The target, an ArnR1-like winged helix-turn-helix domain-containing protein from Adhaeribacter, perhaps just one domain of it: MVASKEIIPLDDVKKEMLEFCLEPHNQKTILEHIRVPVSTDNYKRYVAVLLKQRFIKSDQERNRNSIKQQYVITQKGLNYLKSIS

The starting binder, an antibody Fv with a heavy and a light chain: VH: QVQLQESGPGLVKPSETLSLTCAVSGHSIVSEVLEGWIRQPPGRGLEWIGSISHTGITYTNPSLKSRATISVDTSKNQFSLKLNSVTAADTAVYYCARAAILTGAIIYWGQGTLVTVSS VL: DIQLTQSPSFLSASVGDRVTIICRASQGVDDFLAWYQQKPGKAPKLLIYAADVLKSGVPSRFSGSGSGTEFTLTISSLQPEDFATYYCQQGLDNTITFGQGTKVEIK

Predicted structure:
């Protein structure tokens, strides 16, 4: 898919992101999976929102280096996927 | 994109050990998933052999536990199956697979490799 | 050890029919239940996970329901490309069991 200049709404990619995070992924691979440019703005727009809403969590901790931090879906995230099915 | 690829001999003699390796590409062997092996005799159903975590904890089908050994090498991004003392009943397509722990579902399958046990 | 029994083991149906496949577990598996479609010569394809979540890219005519010990896969309007064998699979407590499979043939 060609990268879009439009801002893709989170709700349009939320299922795809949460399903992808059934296994741990870092922010770069998550943003690549939904085909948006890897950037601080897109991290905030997509990944950070799901983290704040507790649909995903950090799977590793000792160090909060965001570039290597991996994220995995929570039970709340799975419950969301079930609610829209 | 995650890919799983089986490799190993396609022909094994009775009483010998079947040995397969799965290479994981596009992702690491990580927490929250289990790497595993599933087989399917020709024309028959699916049978889980066992699974292994990235820390080496194994889960094995009780019917195969005495003969099956699953191992992982995270530095090579590979996991393996050894099945001892094979007979013709072990002829099957062997799949490597990755399951998500949160759901228990297999999210990625390898292409499968046929292993024939024949004299 | 958890056993899964599918019914029916075999069915023949026409394009457009509503098809229902039942999976029964010998013990409760909560929602750790998945459904797969397998065509000859191919690896299984995940259709449904967590009992009722449709995997992205799977046609909406497929749906899953149930919890605990009884689960259903439904194809609301059977299409020619749906002839295949369908398997249920439980994954509770990091173990895996498959049902024996249901072969669906198109008349």
């Amino acid at each position: 898919m060609v990268a879009s200049k439009e801002i893709i709404p989170l709700d349009d990619v939320k299922k795809e992101m949460l399903e992808f995070c059934l296994e741990p992924h870092n922010q770069k691979t998550i943003l690549e999976h939904i085909r948006v440019p890897v950037s601080t703005d897109n991290y905030k727009r997509y990944v950070a929102v799901l983290l704040k809403q507790r649909f995903i969590k950090s799977d590793q901790e000792r160090n909060r280096n965001s570039i290597k931090q991996q994220y995995v879906i929570t039970q709340k995230g799975l419950n969301y996927l079930k609610s829209i099915s | 994109q995650v890919q799983l690829q089986e490799s190993g001999p396609g022909l094994v003699k009775p009483s010998e050990t079947l040995s397969l390796t799965c290479a994981v590409s596009g992702h690491s062997i990580v927490s929250e998933v289990l790497e595993g092996w599933i087989r399917q005799p020709p024309g028959r159903g699916l049978e889980w052999i066992g699974s292994i975590s990235h820390t080496g904890i194994t889960y094995t089908n009780p019917s195969l536990k005495s003969r099956a050994t699953i191992s992982v090498d995270t530095s090579k991004n590979q996991f393996s199956l050894k099945l001892n003392s094979v007979t013709a009943a072990d002829t099957a397509v062997y799949y490597c697979a990755r399951a998500a722990i949160l759901t228990g579902a297999i999210i990625y399958w390898g292409q499968g490799t046929l292993v024939t046990v024949s004299s | 050890d958890i056993q899964l029994t599918q019914s029916p083991s075999f069915l023949s149906a026409s394009v457009g029919d509503r098809v229902t496949i039942i999976c029964r577990a010998s013990q409760g598996v909560d929602d750790f239940l998945a459904w797969y479609q397998q065509k000859p010569g191919k690896a299984p394809k995940l259709l449904i996970y967590a009992a009722d979540v449709l995997k992205s890219g799977v046609p909406s005519r497929f749906s899953g329901s149930g919890s605990g010990t009884e689960f259903t896969l439904t194809i609301s309007s059977l299409q020619p490309e749906d002839f295949a064998t369908y398997y249920c699979q439980q994954g509770l407590d990091n173990t895996i069991t498959f049902g024996q499979g249901t072969k669906v043939e198109i008349k």

The site lay across two helical stretches of the target. One supplied Lys15, Glu19 and Leu22 and ran into a loop bearing Glu23, Pro24 and His25. The other supplied Gln75, Leu78, Leu81 and Lys82, with Val72 on an adjoining strand. The heavy chain covered the loop and reached Leu78, while the light chain lay along the helices. I'll number each chain sequentially, without an antibody numbering scheme, and call every binder residue heavy or light; the others belong to the target.

All the structures here were predicted, and every effect on binding was judged by computation from them, with nothing measured. At each step a script made one substitution in the parent sequence, meaning the best design up to that point.

The first step put arginine in place of light Phe32, a CDR-L1 residue with no steady hold on the target. The design ranked far higher and became the parent sequence. Yet the arginine made no lasting contact either, so the contacts left the gain unexplained. A positive charge beside light Asp30 and Asp31 may have settled the loop, but that was only a guess.

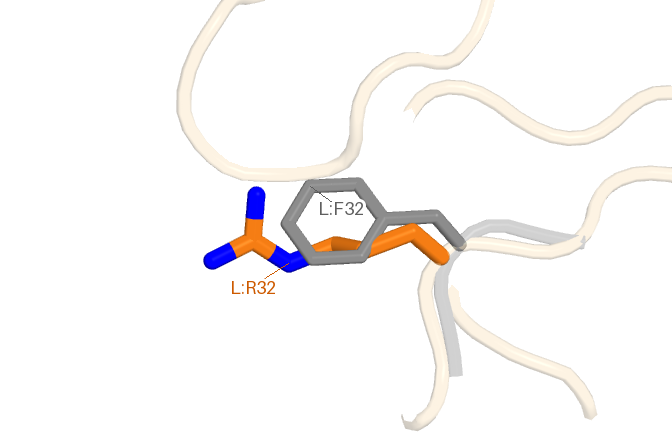
Arginine in place of light Phe32, with the old side chain gray and the new one orange; target residues, blue in these close-ups, were too distant to draw. Each close-up shows one of several predicted models, with close polar atoms joined by dashes; a bond that most other predictions lack is treated as absent in the text.

Next came valine in place of heavy Ile107, which rested against the target's Glu23 from CDR-H3. The modelled interaction got much weaker, and the isoleucine stayed. Valine only grazed Leu22 and Glu23, and heavy His27 lost its packing against Glu23 as well. Valine is just one carbon smaller, but that carbon probably supplied the reach needed to fill the space.

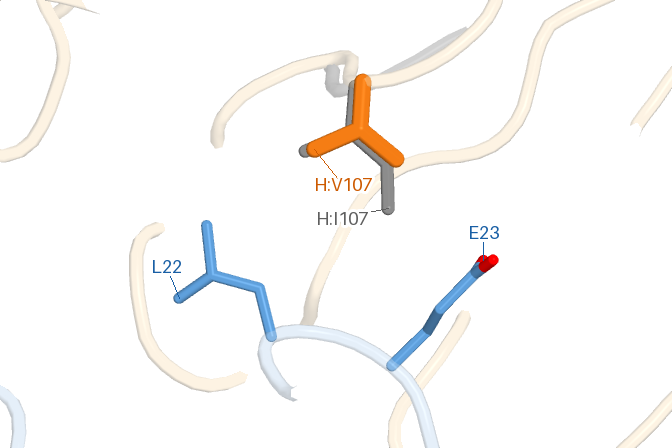
Valine in place of heavy Ile107, shown with target Leu22 and Glu23.

Heavy Val33, in CDR-H1, also leaned on Glu23, and the following step tried isoleucine in its place. The ranking hardly moved, so the parent sequence kept its valine. Isoleucine lay against the same glutamate and found no new partner. Apparently there was room for an extra carbon here, but little for it to do.

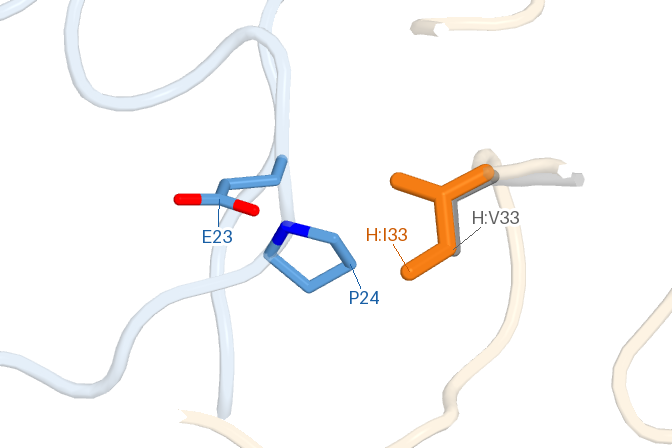
Isoleucine in place of heavy Val33, shown with target Glu23 and Pro24.

Then we had arginine in place of heavy Tyr108, a CDR-H3 residue that both lay against Glu23 and hydrogen-bonded to it. This design ranked higher and was carried forward. The arginine preserved the packing and formed a salt bridge with Glu23, which was already paired with heavy Arg98. Nearby, heavy Leu102 picked up Gln75 and heavy Ile107 picked up Leu22, although heavy His27 no longer packed against Glu23. Arginine likely suited the spot because its long stem could lie along the glutamate while its tip met the negative charge.

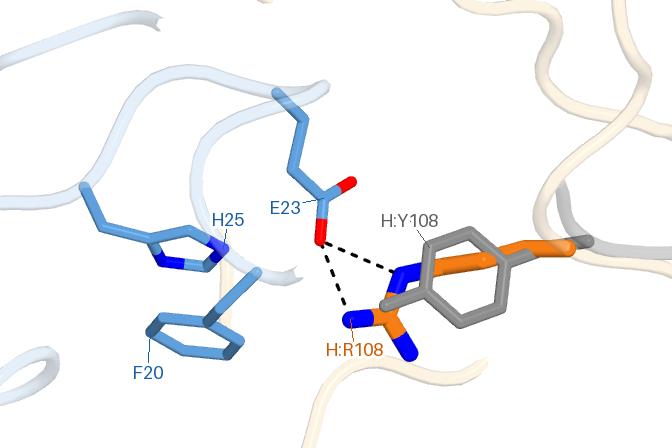
Arginine in place of heavy Tyr108, shown with target Phe20, Glu23 and His25.

Back in CDR-H1, the script placed lysine in place of heavy Ile29, which had no persistent contact with the target. The result ranked far lower and was dropped. Lysine did not engage the target either, but its neighbors suffered: heavy His27 lost its hydrogen bond to the backbone of Pro24, and heavy Glu32 came away from the proline. A hydrophobic residue in this part of CDR-H1 commonly tucks inward and anchors the loop. A charge there probably disturbed the shape that presented those neighbors.

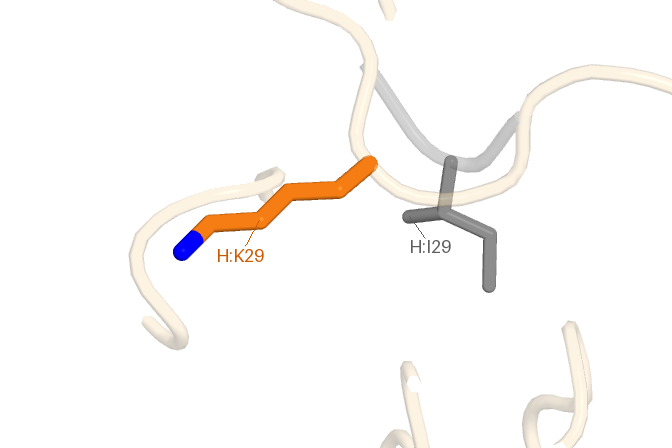
Lysine in place of heavy Ile29, with no target residue near enough to draw.

The next substitution was tryptophan in place of heavy Thr103, which sat against Leu78 from the middle of CDR-H3. The modelled interaction weakened sharply, and threonine was retained. Tryptophan touched Leu22 as well as Leu78, and heavy His27 gained packing on Pro24, while the backbone of light Asp52 lost its hydrogen bond to Ser85. So touching more of the target was no guarantee of a gain. The large ring may have crowded the space beside the leucines and shifted the fit.

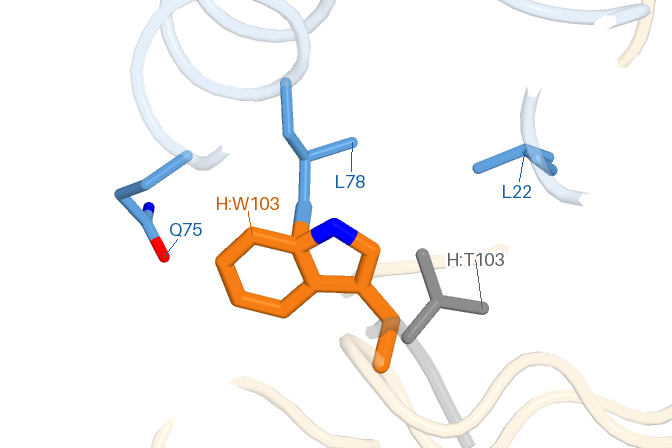
Tryptophan in place of heavy Thr103, shown with target Leu22, Gln75 and Leu78.

In the same loop, lysine went in place of heavy Ile101, another residue without a stable target partner. The design ranked higher, and it took over as the parent sequence, now with light Arg32, heavy Arg108 and heavy Lys101. The lysine found no regular partner on the target, so the contacts offered no explanation. If this position faced solvent, it may simply have preferred a charged side chain. Notice that the same exchange had fared very differently at heavy position 29.

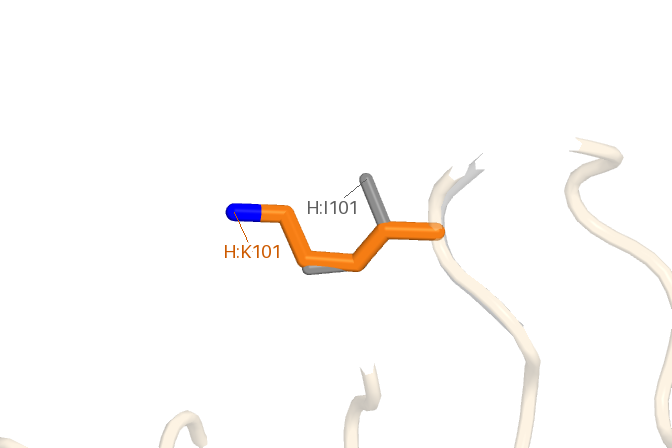
Lysine in place of heavy Ile101, with no target residue within drawing range.

Over in CDR-L2, we had histidine in place of light Asp52. The aspartate formed a salt bridge with Lys82, and its backbone hydrogen-bonded to Ser85. The modelled interaction was essentially unchanged, and aspartate remained. Histidine gave up both links, but rested against Lys82 and hydrogen-bonded to its backbone. Light Ala50 exchanged its own hydrogen bond to Lys82 for packing there and left Leu78, while heavy His27 slipped off His25. The gains and losses seemed to cancel, suggesting that this salt bridge was replaceable.

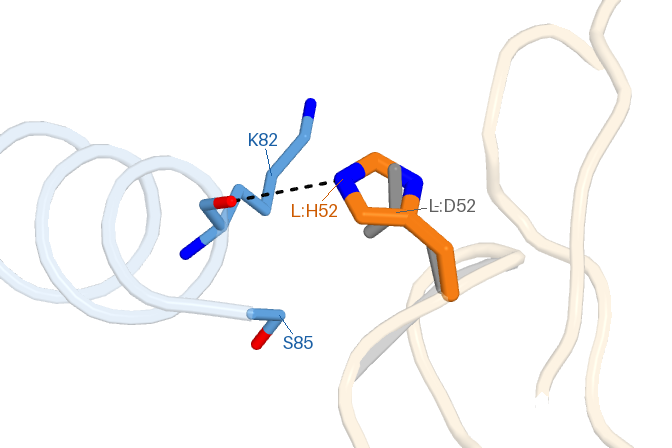
Histidine in place of light Asp52, shown with target Lys82 and Ser85.

Next door, the script tried isoleucine in place of light Val53, which nestled against Leu81 and Lys82. The two designs ranked about level, so valine stayed. Isoleucine held both contacts and extended to Leu78, but light Ala50 lost touch with that leucine and light Asp52 lost its backbone bond to Ser85. The longer side chain appeared to take over a neighbor's packing with no net benefit.

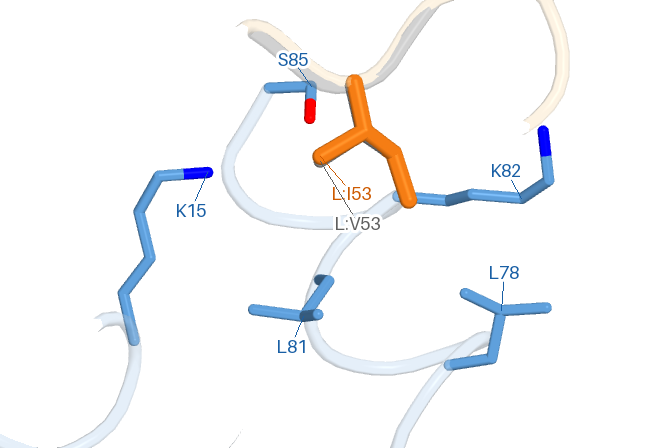
Isoleucine in place of light Val53, shown with target Lys15, Leu78, Leu81, Lys82 and Ser85.

The following step put tyrosine in place of heavy Arg108, which packed against Glu23 and formed a salt bridge with it. This return to the original residue ranked lower, and the parent sequence kept arginine. Tyrosine recovered its hydrogen bond and packing with Glu23, but the charge pairing was gone, along with the contact between heavy Ile107 and Leu22. That mirrored the earlier exchange and supported the idea that a positive charge served this position better than a neutral donor.

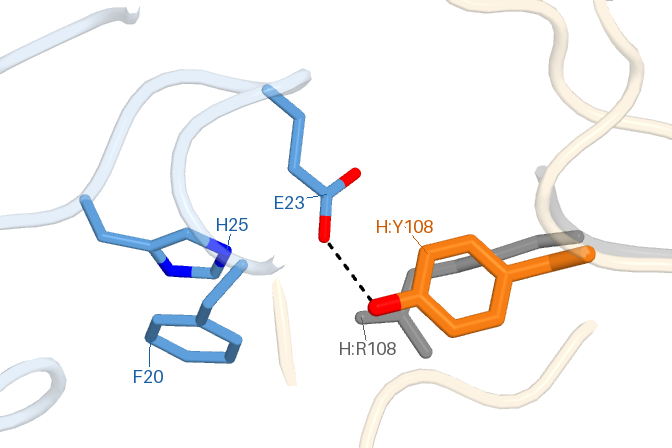
Tyrosine in place of heavy Arg108, shown with target Phe20, Glu23 and His25.

Then came tryptophan in place of light Val53, the residue lying against Leu81 and Lys82. The ranking fell a long way, and the substitution was discarded. The prediction could not place this binder on the target with confidence, so there were no new contacts to trust. Since valine and isoleucine had both fitted, the likeliest reading was that a double ring was too bulky to sit against this helix.

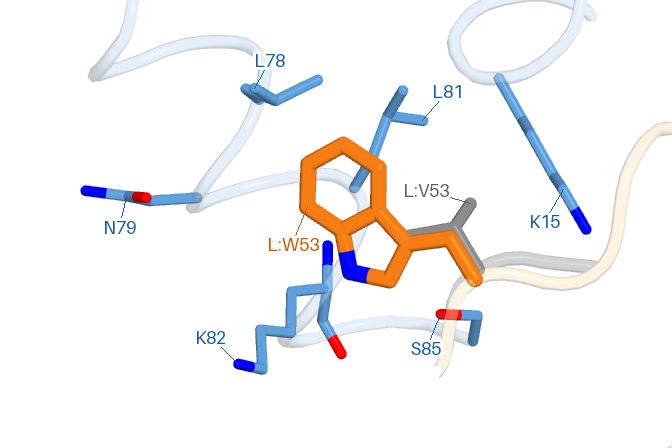
Tryptophan in place of light Val53, shown with target Lys15, Leu78, Asn79, Leu81, Lys82 and Ser85.

Valine in place of heavy Ile107 then came up in the newer parent sequence, where the isoleucine touched both Leu22 and Glu23. The modelled interaction got weaker, though less dramatically than before, and isoleucine stayed. Valine kept Glu23 but fell short of Leu22. Heavy Arg98 gained packing against Glu23, and heavy His27 lost its packing against His25. In both backgrounds, then, the shorter side chain seemed to underfill this spot.

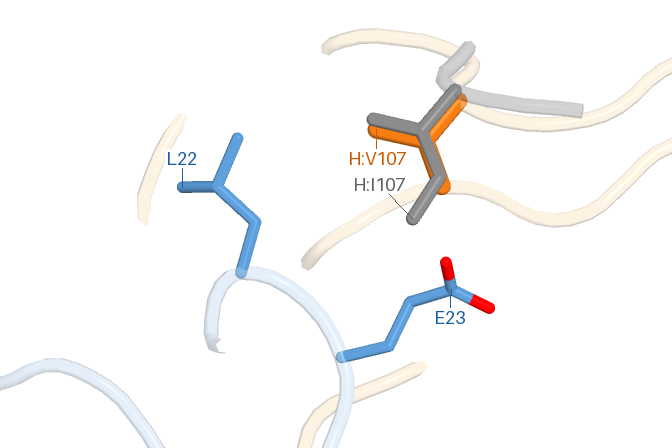
Valine in place of heavy Ile107 in the newer parent sequence, shown with target Leu22 and Glu23.

Another step brought glutamine in place of heavy Arg108, with its salt bridge and packing at Glu23. This design ranked far lower, so arginine remained. Glutamine made no sustained contact with the target, and heavy Ile107 again let go of Leu22. The residues tried here suggested an order: arginine offered reach and charge, tyrosine offered reach and a hydrogen bond, and glutamine, though polar, was probably too short to hold the glutamate.

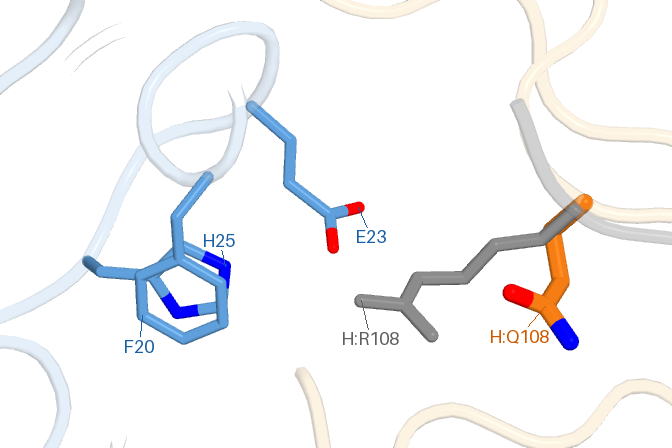
Glutamine in place of heavy Arg108, shown with target Phe20, Glu23 and His25.

At the base of CDR-H3, the script put asparagine in place of heavy Arg98, the other salt-bridge partner of Glu23. The modelled interaction became much weaker, and the change was not kept. Asparagine merely brushed Glu23, and CDR-H1 rearranged its contacts. Heavy His27 lost both Pro24 and His25, heavy Glu32 left Pro24 and paired with Lys57, and heavy Val33 met Pro24. Arg98 therefore probably helped to position the neighboring loop as well as binding the glutamate, and heavy Arg108 could not cover for it.

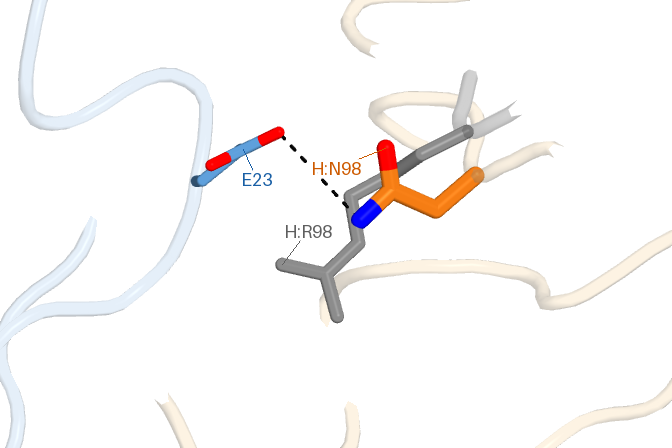
Asparagine in place of heavy Arg98, shown with target Glu23.

We then had valine in place of heavy Thr103, which rested on Leu78. The ranking stayed much where it was, and so did the threonine. Valine touched both Leu22 and Leu78, while heavy Leu102 lost Gln75 and light Ala50 lost Leu78. Valine has nearly the shape of threonine without the hydroxyl, so the hydroxyl seemed dispensable. Tryptophan had reached the same leucines and ranked far lower, which pointed to size as the constraint.

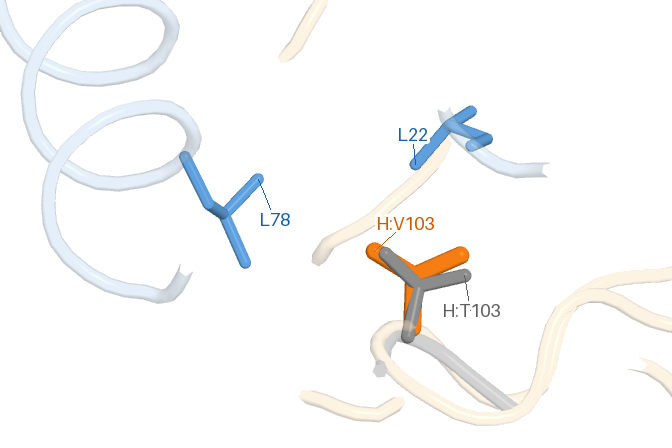
Valine in place of heavy Thr103, shown with target Leu22 and Leu78.

The best design overall carried arginine in place of light Phe32, lysine in place of heavy Ile101 and arginine in place of heavy Tyr108. It ranked far higher than the start and its interface was predicted with confidence, though whether it really binds remained unknown.

Its sequence: VH: QVQLQESGPGLVKPSETLSLTCAVSGHSIVSEVLEGWIRQPPGRGLEWIGSISHTGITYTNPSLKSRATISVDTSKNQFSLKLNSVTAADTAVYYCARAAKLTGAIIRWGQGTLVTVSS VL: DIQLTQSPSFLSASVGDRVTIICRASQGVDDRLAWYQQKPGKAPKLLIYAADVLKSGVPSRFSGSGSGTEFTLTISSLQPEDFATYYCQQGLDNTITFGQGTKVEIK

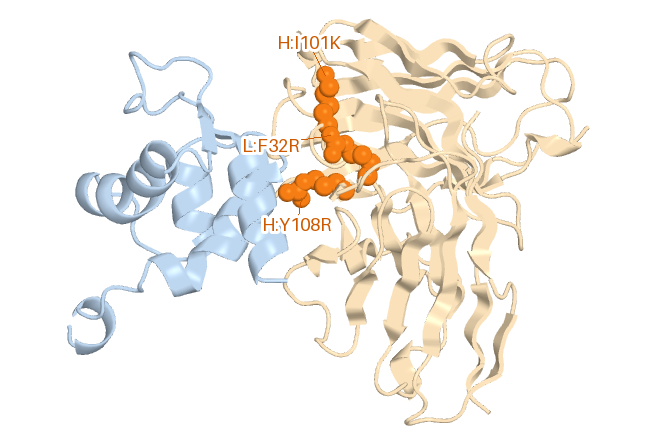
The whole final complex, with the target pale blue, the binder pale orange and the side chains that differ from the start as orange spheres.

So what did this target want from a binder? Above all, the predictions favored long, positively charged side chains around Glu23, with arginine at heavy 98 and 108. They favored isoleucine at heavy 107 to span Leu22 and Glu23, and modest branched side chains on the hydrophobic patch: threonine or valine at heavy 103 against Leu78, and valine or isoleucine at light 53 against Leu81 and Lys82. Heavy 33 accepted valine or isoleucine, and light 52 aspartate or histidine. Heavy His27 at Pro24 and His25, heavy Leu102 at Leu78, light Tyr49 at Glu19 and light Asp31 at Lys82 also carried the modelled interface, but were never varied.

Away from direct contact, the predictions favored arginine at light 32 and lysine at heavy 101, for reasons the contacts did not reveal. That was no general preference for positive charge, since heavy 29 did far better with its isoleucine than with lysine. The other things to avoid were shortening heavy 107, removing the charge at heavy 98 or 108, and placing tryptophan at heavy 103 or light 53.